# Designing a minibinder against a Phenylobacterium GIY-YIG nuclease family protein

Target sequence: MQDFIELLGASGAAYRFRRRLTGTPHLPAAGNYVLVQETASGFKVLTVGASLDLSTLRPPSAARTGRRQSHLFTRLNIARAARTAEHEDLAANYQAARLVTDDA

Starting binder, 78 residues: QSEYQRQLRKELNNLKKALKKEGIKIDTITKEKAIKALDKVLKKNPDVSERVVNEIKFYIRFIMTEEQARNFLREYLK

Modelled complex:
Amino acid sequence: MQDFIELLGASGAAYRFRRRLTGTPHLPAAGNYVLVQETASGFKVLTVGASLDLSTLRPPSAARTGRRQSHLFTRLNIARAARTAEHEDLAANYQAARLVTDDA
Amino acid sequence: QSEYQRQLRKELNNLKKALKKEGIKIDTITKEKAIKALDKVLKKNPDVSERVVNEIKFYIRFIMTEEQARNFLREYLK
Repeated sequence: MQDFIELLGASGAAYRFRRRLTGTPHLPAAGNYVLVQETASGFKVLTVGASLDLSTLRPPSAARTGRRQSHLFTRLNIARAARTAEHEDLAANYQAARLVTDDA
Repeated sequence: QSEYQRQLRKELNNLKKALKKEGIKIDTITKEKAIKALDKVLKKNPDVSERVVNEIKFYIRFIMTEEQARNFLREYLK
């Protein structure tokens, strides 16, 4: 899986995310995230999320043999208004995805 | 929160203080100048963490647009 992905929101705006590596600490900062699963044609967005602390997220375990690997990607976004707006824009474009937020 | 997360928060706060003292002009800063400012404060300040500087430089360099970097710095340096 690439180190970065770029996803479009429903607005057509592009949002770049960095792959969250196993065993590497993440900065304890707020931001947006996506969980994706590899497919034959690319990837499928499983989860669109916003978090007050991206360091609490854990990258998925290595897939078992014969199963498709999932990957966690994060994007720092410490201003609440921008984080919420980007979450809603992405959520509107990925309507089959699970939506998660701990943002108050 | 874990001891590790507490240490990273302290490191972020130390970097914030050092960047505030550097006095960058956020509204017109380029990515190149933002990265140079981060390198400068790392060199000048022994309490500034190299790993936190490198992570923020990575986001500025590879993830953010120039306007997103300015917005990040505005919020971070409040």

The binder's helix 1 lay against target Pro25, Pro28, Asp53 and Ser55. Helix 3 covered target Leu27 and the strand residues Phe4, Arg16, Arg18 and Leu76, while helix 4 reached Arg75, Ile78 and Ala79. All structures and binding effects described here were computed, not measured. Each trial was built on, and compared with, the best design so far, called the reference.

## Trial 1: Q68F

Binder Gln68, in helix 4, hydrogen-bonded to target Arg75. According to the model, Q68F likely enhanced binding, and it was carried forward. The ring rested against target Arg75 and Asn77, suggesting that surface contact could more than repay the lost hydrogen bond.

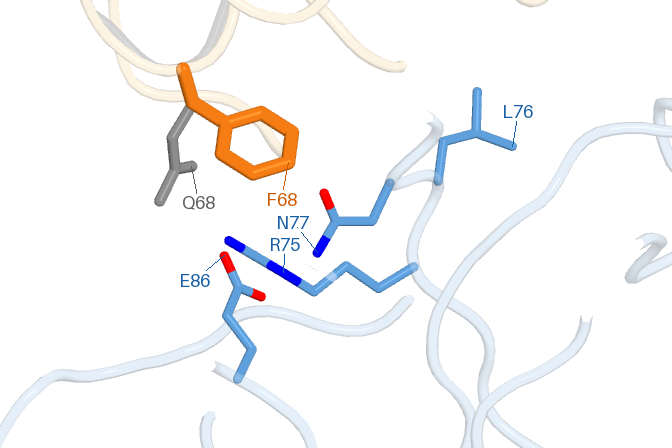
Q68F beside target Arg75, Leu76, Asn77 and Glu86, with the old side chain gray, the new one orange and target residues blue. Here and below, any dashes link polar atoms that lie close in one sampled model; the text goes by what most predictions agree on, which may be fewer bonds.

## Trial 2: Q5R

Binder Gln5, in helix 1, hydrogen-bonded to target Ser55, including its backbone. Q5R gave a much looser predicted binder than the reference and was dropped. Arginine kept those bonds and added contact with target Thr56, so the contacts did not explain the loss.

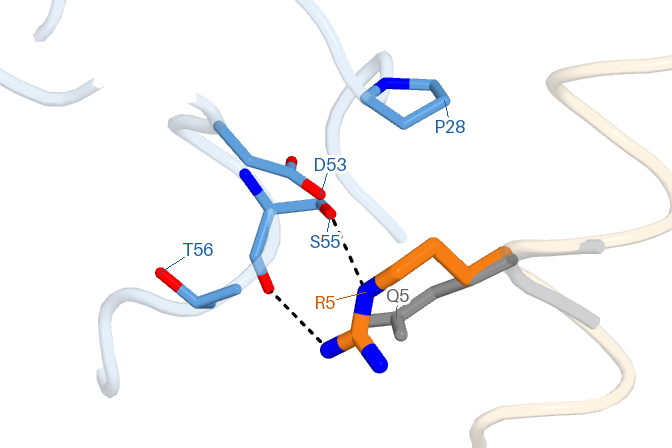
Q5R with target Pro28, Asp53, Ser55 and Thr56.

## Trial 3: E75F

Binder Glu75, in helix 4, lay against target Ile78 and Ala79. E75F was predicted to reduce affinity sharply and was discarded. The variant could not be placed reliably on the target. Although these neighbors were nonpolar, a rigid ring may have fitted them poorly.

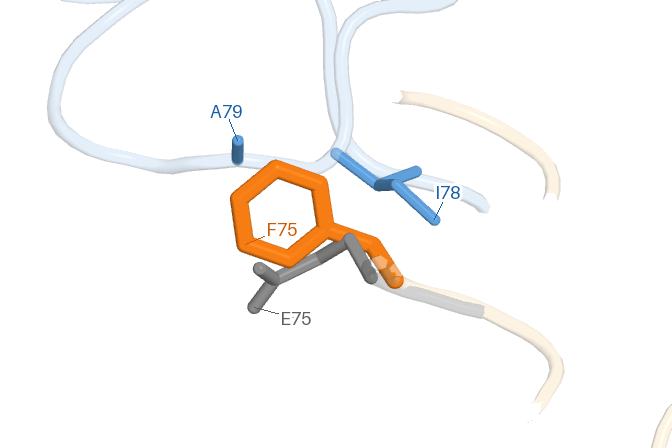
E75F, overlaid on the earlier design's pose, with target Ile78 and Ala79.

## Trial 4: R9H

Binder Arg9, in helix 1, touched target Pro28 and formed a salt bridge with Asp53. Judged against the reference, R9H greatly diminished predicted binding and was rejected. Histidine retained the proline contact but lost the bridge, probably because it is shorter and mostly uncharged.

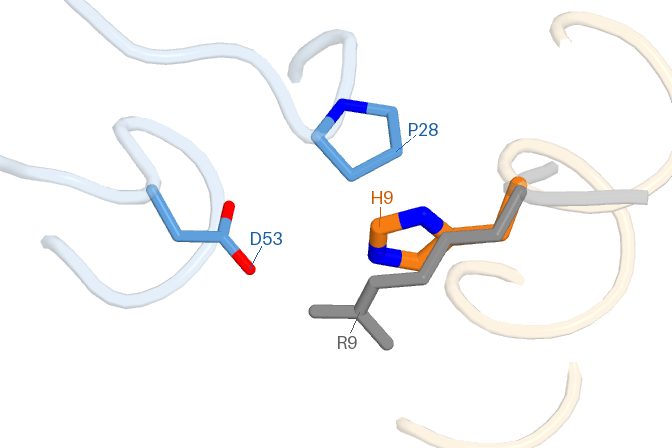
R9H with target Pro28 and Asp53.

## Trial 5: F58Q, Y59F and F72W

In the reference's helix 3, Phe58 contacted target Phe4 and Arg18, and Tyr59 contacted Arg18 and Leu76. Binder Phe72, in helix 4, met target Ile78. With F58Q, Y59F and F72W, the target was expected to be held far more weakly, and none was kept. The modelled arrangement was uncertain, and no single replacement could be blamed.

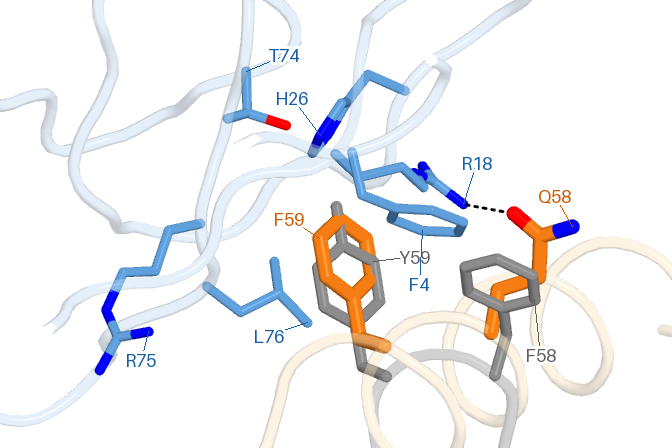
Y59F and F58Q with target Phe4, Arg18, His26, Thr74, Arg75 and Leu76.

## Trial 6: Y59H

Binder Tyr59 still lay against target Arg18 and Leu76. Predicted binding improved after Y59H, which entered the reference. Histidine kept only the Leu76 contact, and binder Phe72 now reached that leucine too. A smaller polar side chain may have let the surrounding residues settle closer.

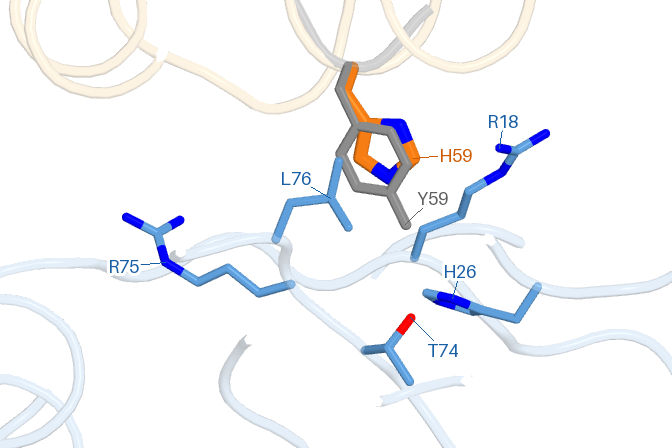
Y59H with target Arg18, His26, Thr74, Arg75 and Leu76.

## Trial 7: F58E

Binder Phe58 covered target Phe4 and Arg18. The model indicated that F58E likely weakened binding severely, and phenylalanine stayed. No dependable binding geometry emerged. A carboxylate might have paired with Arg18, but putting a charge beside Phe4 perhaps cost more than pairing could return.

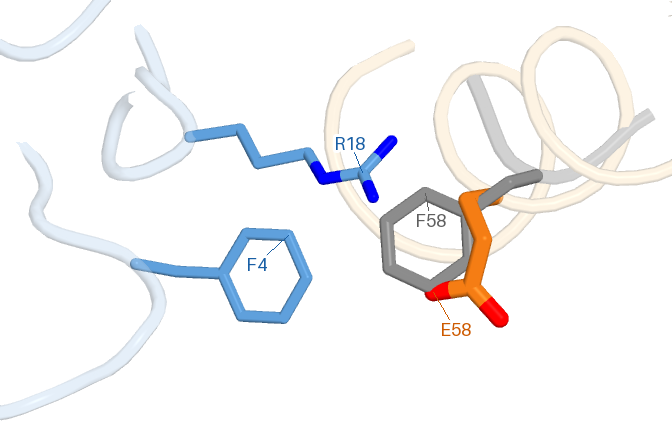
F58E with target Phe4 and Arg18.

## Trial 8: I56V

Binder Ile56, in helix 3, only grazed target Leu27. The I56V variant was a far looser binder in the prediction and was set aside. Its position on the target was unresolved. So slight a contact hardly explained the loss; the missing carbon may have mattered to the binder's own core.

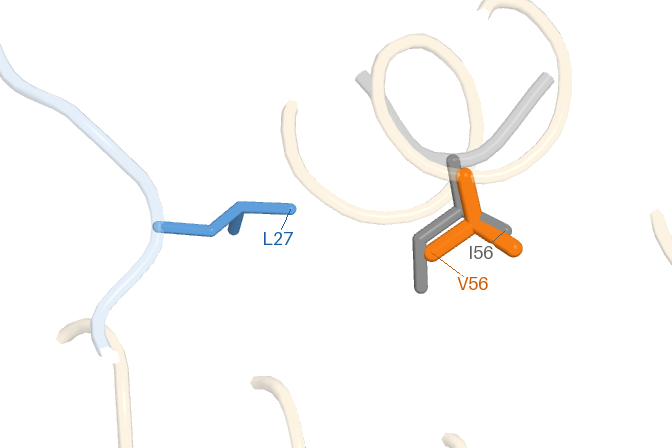
I56V beside target Leu27.

## Trial 9: L8F and F72M

Binder Leu8, in helix 1, rested on target Pro28, while binder Phe72 spanned target Leu76 and Ile78. L8F with F72M was classed as strongly reducing predicted affinity, and neither was retained. The model found no convincing placement. Crowding near Pro28 or loss of the ring at 72 could have contributed.

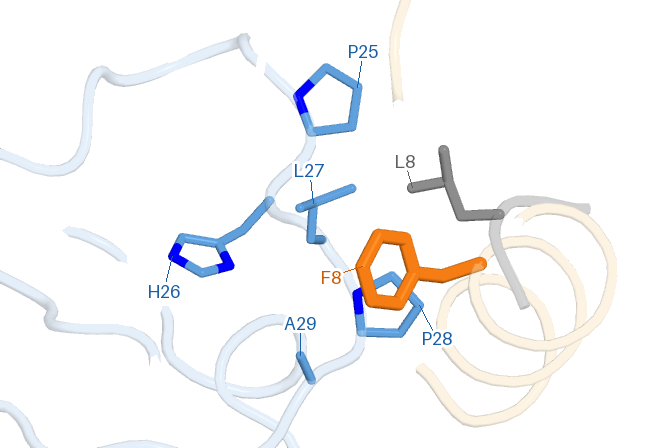
L8F, overlaid on the earlier design's pose, with target Pro25, His26, Leu27, Pro28 and Ala29.

## Trial 10: H59E and A69V

Binder His59 touched target Leu76, whereas Ala69, in helix 4, had no persistent target contact. Relative to the reference, H59E and A69V conferred improved predicted binding, and both were adopted.

Glu59 kept the Leu76 contact, hydrogen-bonded to that residue's backbone and formed a salt bridge with target Arg18. Val69 still made no lasting contact. Elsewhere, binder Glu55 gained a bridge to target Arg20 and binder Ile63 reached target Phe17 and Arg75, while binder Phe68 left Arg75. Charge complementarity was a plausible explanation, although neither replacement was tested alone.

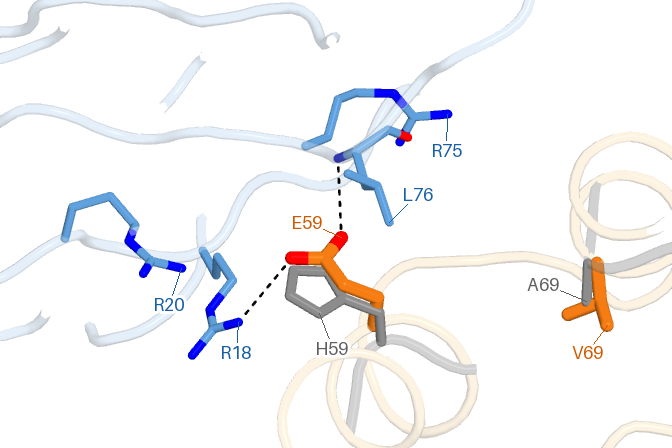
H59E and A69V with target Arg18, Arg20, Arg75 and Leu76.

## Trial 11: L12V, I56M and F62D

Binder Leu12, in helix 1, met target Pro28, and Ile56 grazed target Leu27. Binder Phe62, in helix 3, touched target Phe4 and made a backbone hydrogen bond with Arg16. Adopting L12V, I56M and F62D would have greatly loosened the predicted hold on the target, so the reference stood.

Local contacts survived, and Met56 met Leu27 more fully, but binder Gln5 lost its bond to target Ser55 and binder Ile63 left target Arg75. Aspartate beside the nonpolar Phe4 was a possible, unisolated cause.

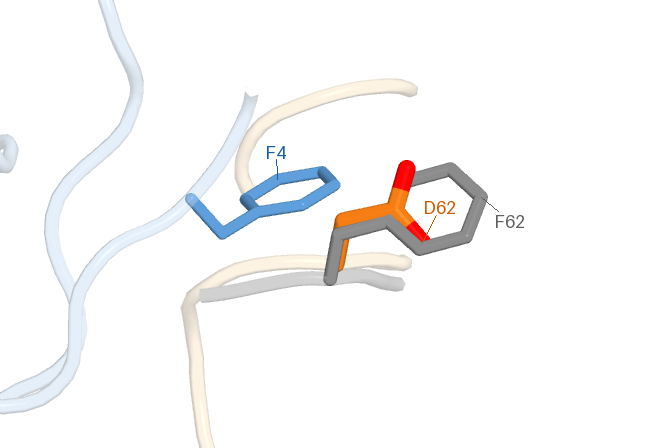
F62D beside target Phe4.

## Trial 12: L8A, F68D and Y76F

Binder Leu8 touched target Pro28. In helix 4, Phe68 touched target Asn77, and Tyr76 touched target Ile78. Modelled binding improved after L8A, F68D and Y76F, and all three were carried forward.

Ala8 and Phe76 preserved their predecessors' contacts. Asp68 formed a salt bridge with target Arg75, despite lying near the like-charged Glu86, and binder Tyr4 gained a hydrogen bond to the backbone of target His26. The bridge or a closer approach of helix 1 may have helped, but their contributions could not be separated.

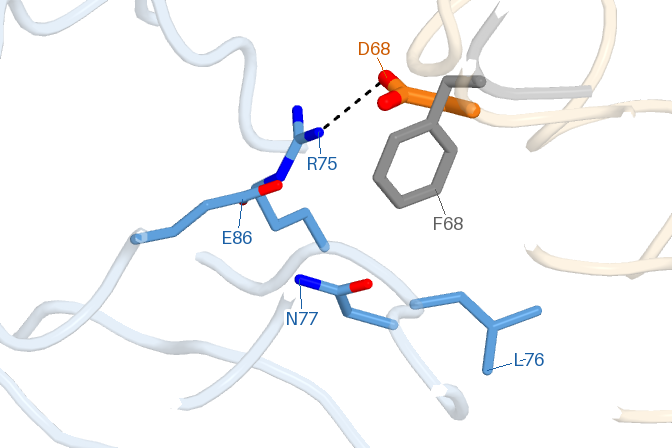
F68D with target Arg75, Leu76, Asn77 and Glu86.

## Trial 13: E55L

Binder Glu55, in helix 3, formed salt bridges with target Arg18 and Arg20 and lay against Leu27. By the model's account, E55L likely diminished binding, and it was dropped. Leucine kept only the Leu27 contact, and binder Glu59 also lost its bridge to Arg18. The two glutamates appeared to work as a network.

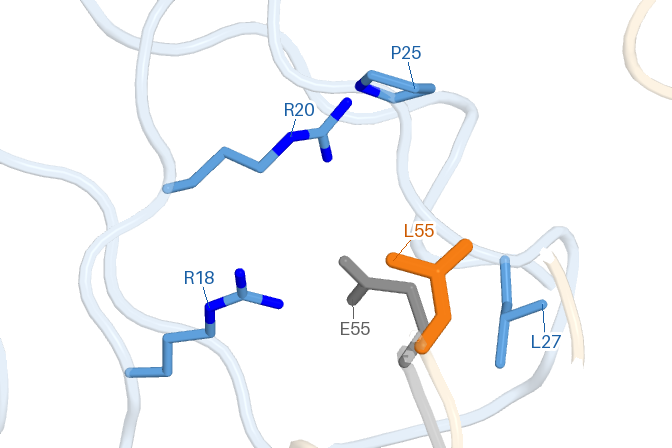
E55L with target Arg18, Arg20, Pro25 and Leu27.

## Trial 14: F58E and E59K

Binder Phe58 contacted target Phe4 and Arg18, while Glu59 engaged Arg18 and Leu76. F58E with E59K produced a much looser predicted binder and was discarded. No trustworthy complex was obtained. Lysine could have repelled Arg18, but F58E alone had already been damaging in an earlier reference.

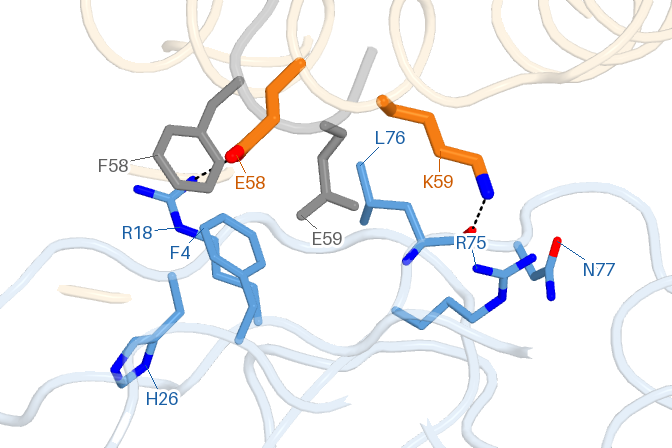
E59K and F58E with target Phe4, Arg18, His26, Arg75, Leu76 and Asn77.

## Trial 15: Y4R, F72L and E75Y

Binder Tyr4, in helix 1, rested on target Pro25 and hydrogen-bonded to the backbone of Pro25 and His26. Binder Phe72 met target Leu76 and Ile78, and Glu75 met Ile78 and Ala79. Y4R, F72L and E75Y together lowered computed affinity steeply and were rejected.

Arg4 found no stable partner, while Leu72 and Tyr75 touched only Ile78. Binder Leu12, Glu55 and Phe62 also lost their links to target Pro28, Arg20 and Arg16, respectively. The damage seemed to be spread across the interface.

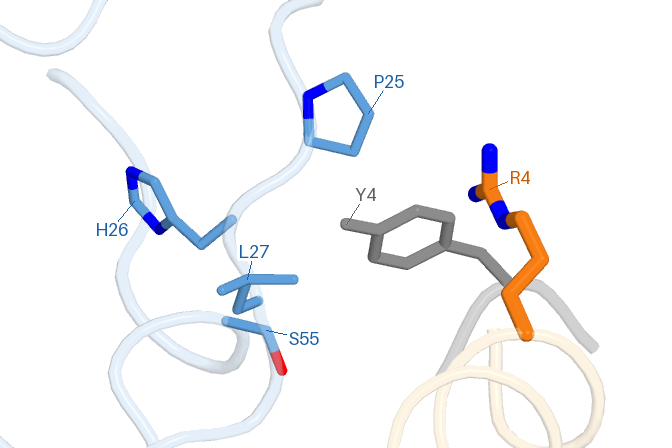
Y4R with target Pro25, His26, Leu27 and Ser55.

## Trial 16: F58S

Binder Phe58 again lay against target Phe4 and Arg18. Compared with the reference, F58S made little difference to predicted binding and was not adopted. Serine hydrogen-bonded to Arg18, perhaps offsetting the loss of the ring contacts and of binder Glu59's salt bridge. An aromatic residue was apparently not essential in this setting.

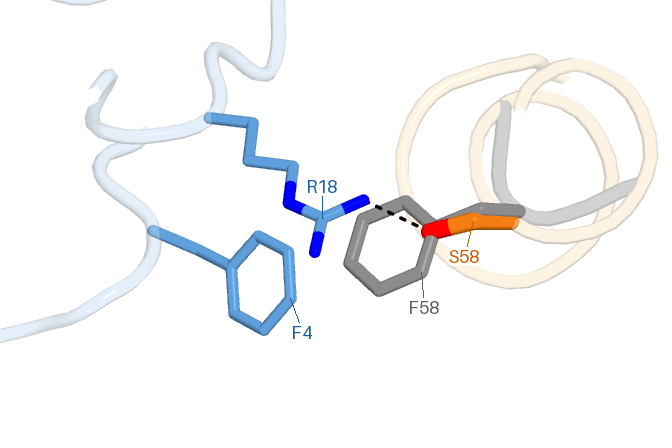
F58S with target Phe4 and Arg18.

## Trial 17: F72M

Binder Phe72 spanned target Leu76 and Ile78. With F72M alone, the target was expected to be held more weakly, so phenylalanine remained. Methionine reached only Ile78, suggesting that the broad ring covered this nonpolar patch better than a flexible chain.

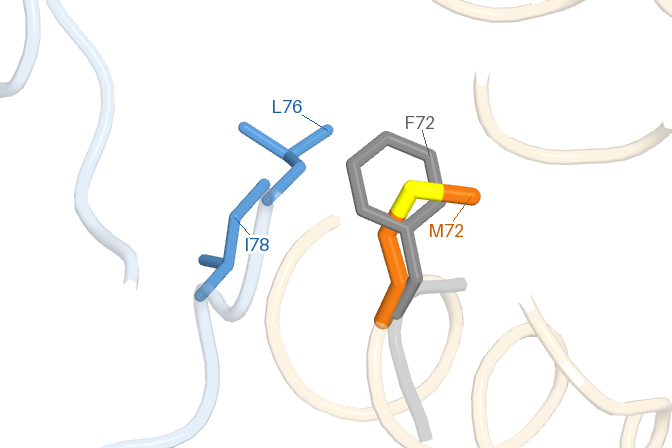
F72M with target Leu76 and Ile78.

## Trial 18: L12I

Binder Leu12 contacted target Pro28. Predicted binding remained comparable after L12I, and the reference was unchanged. Isoleucine made the same contact, probably because its similar size and nonpolar character mattered more than its branching.

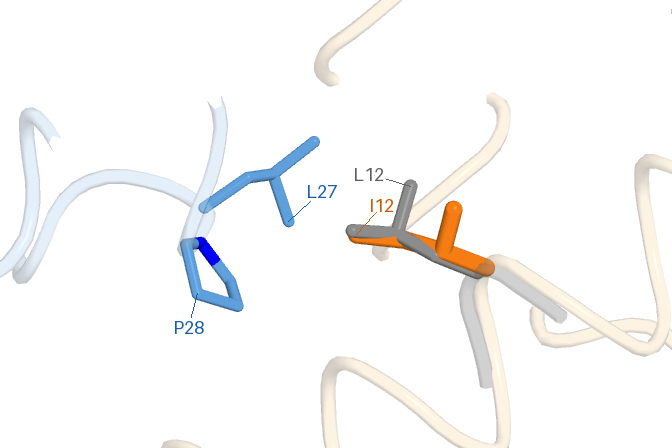
L12I with target Leu27 and Pro28.

## Trial 19: F58R and F72R

Binder Phe58 met target Phe4 and Arg18, and Phe72 met target Leu76 and Ile78. In the model, F58R with F72R likely diminished binding greatly, and neither was kept.

Arg58 lay against the like-charged target Arg18. Arg72 left the nonpolar patch and hydrogen-bonded to target Asn77, close to Arg75. Binder Glu55 lost its bridge to target Arg20, and binder Met64 left target Leu76. Repulsion and lost nonpolar contact probably both contributed.

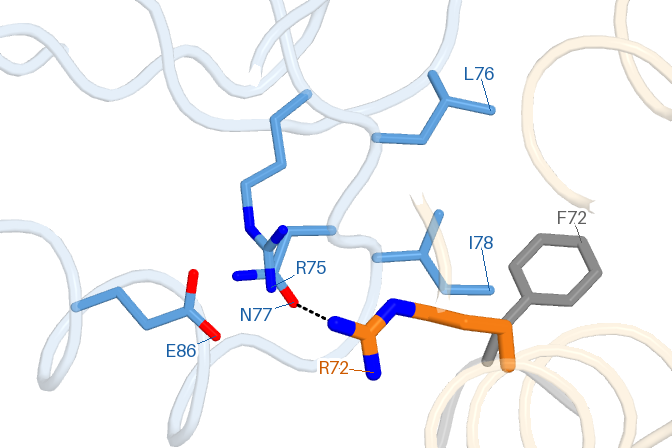
F72R with target Arg75, Leu76, Asn77, Ile78 and Glu86.

## The resulting design

The best design overall came from trial 12 and differed from the start by L8A, Y59E, Q68D, A69V and Y76F. Its predicted binding was far better, and its interface was modelled with confidence.

Final sequence: QSEYQRQARKELNNLKKALKKEGIKIDTITKEKAIKALDKVLKKNPDVSERVVNEIKFEIRFIMTEEDVRNFLREFLK

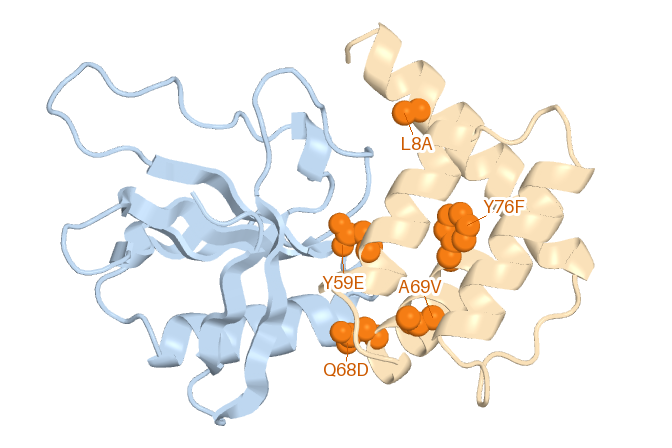
The final complex, with the target pale blue, the binder pale orange and side chains that differ from the start as orange spheres.

## What the target wants from a binder

The predictions favored acidic residues facing the target's arginines: binder Glu55 and Glu59 at Arg18 and Arg20, and Asp68 at Arg75, although the last two arrived alongside other replacements. Binder Arg9 supplied the opposite charge for target Asp53.

The favored design also covered the nonpolar surfaces. Binder Phe72 spanned target Leu76 and Ile78, with Phe76 alongside. Binder Phe62 and Ile63 met target Phe4, and Val52 and Ile56 met target Leu27. Near target Pro28, alanine sufficed at binder position 8, and leucine or isoleucine at 12. Binder Tyr4 and Gln5 provided hydrogen bonds, and position 58 accepted phenylalanine or serine.

The predictions argued against R9H, E55L and F72M, which lost contacts, and against Q5R, I56V and E75F, whose costs were less readily explained. Variants placing positive charges near the target's arginines also fared badly, though only combinations were tested. Acidity helped only where it appeared to fit: glutamate was part of a predicted gain at position 59 but strongly disfavored next door at 58.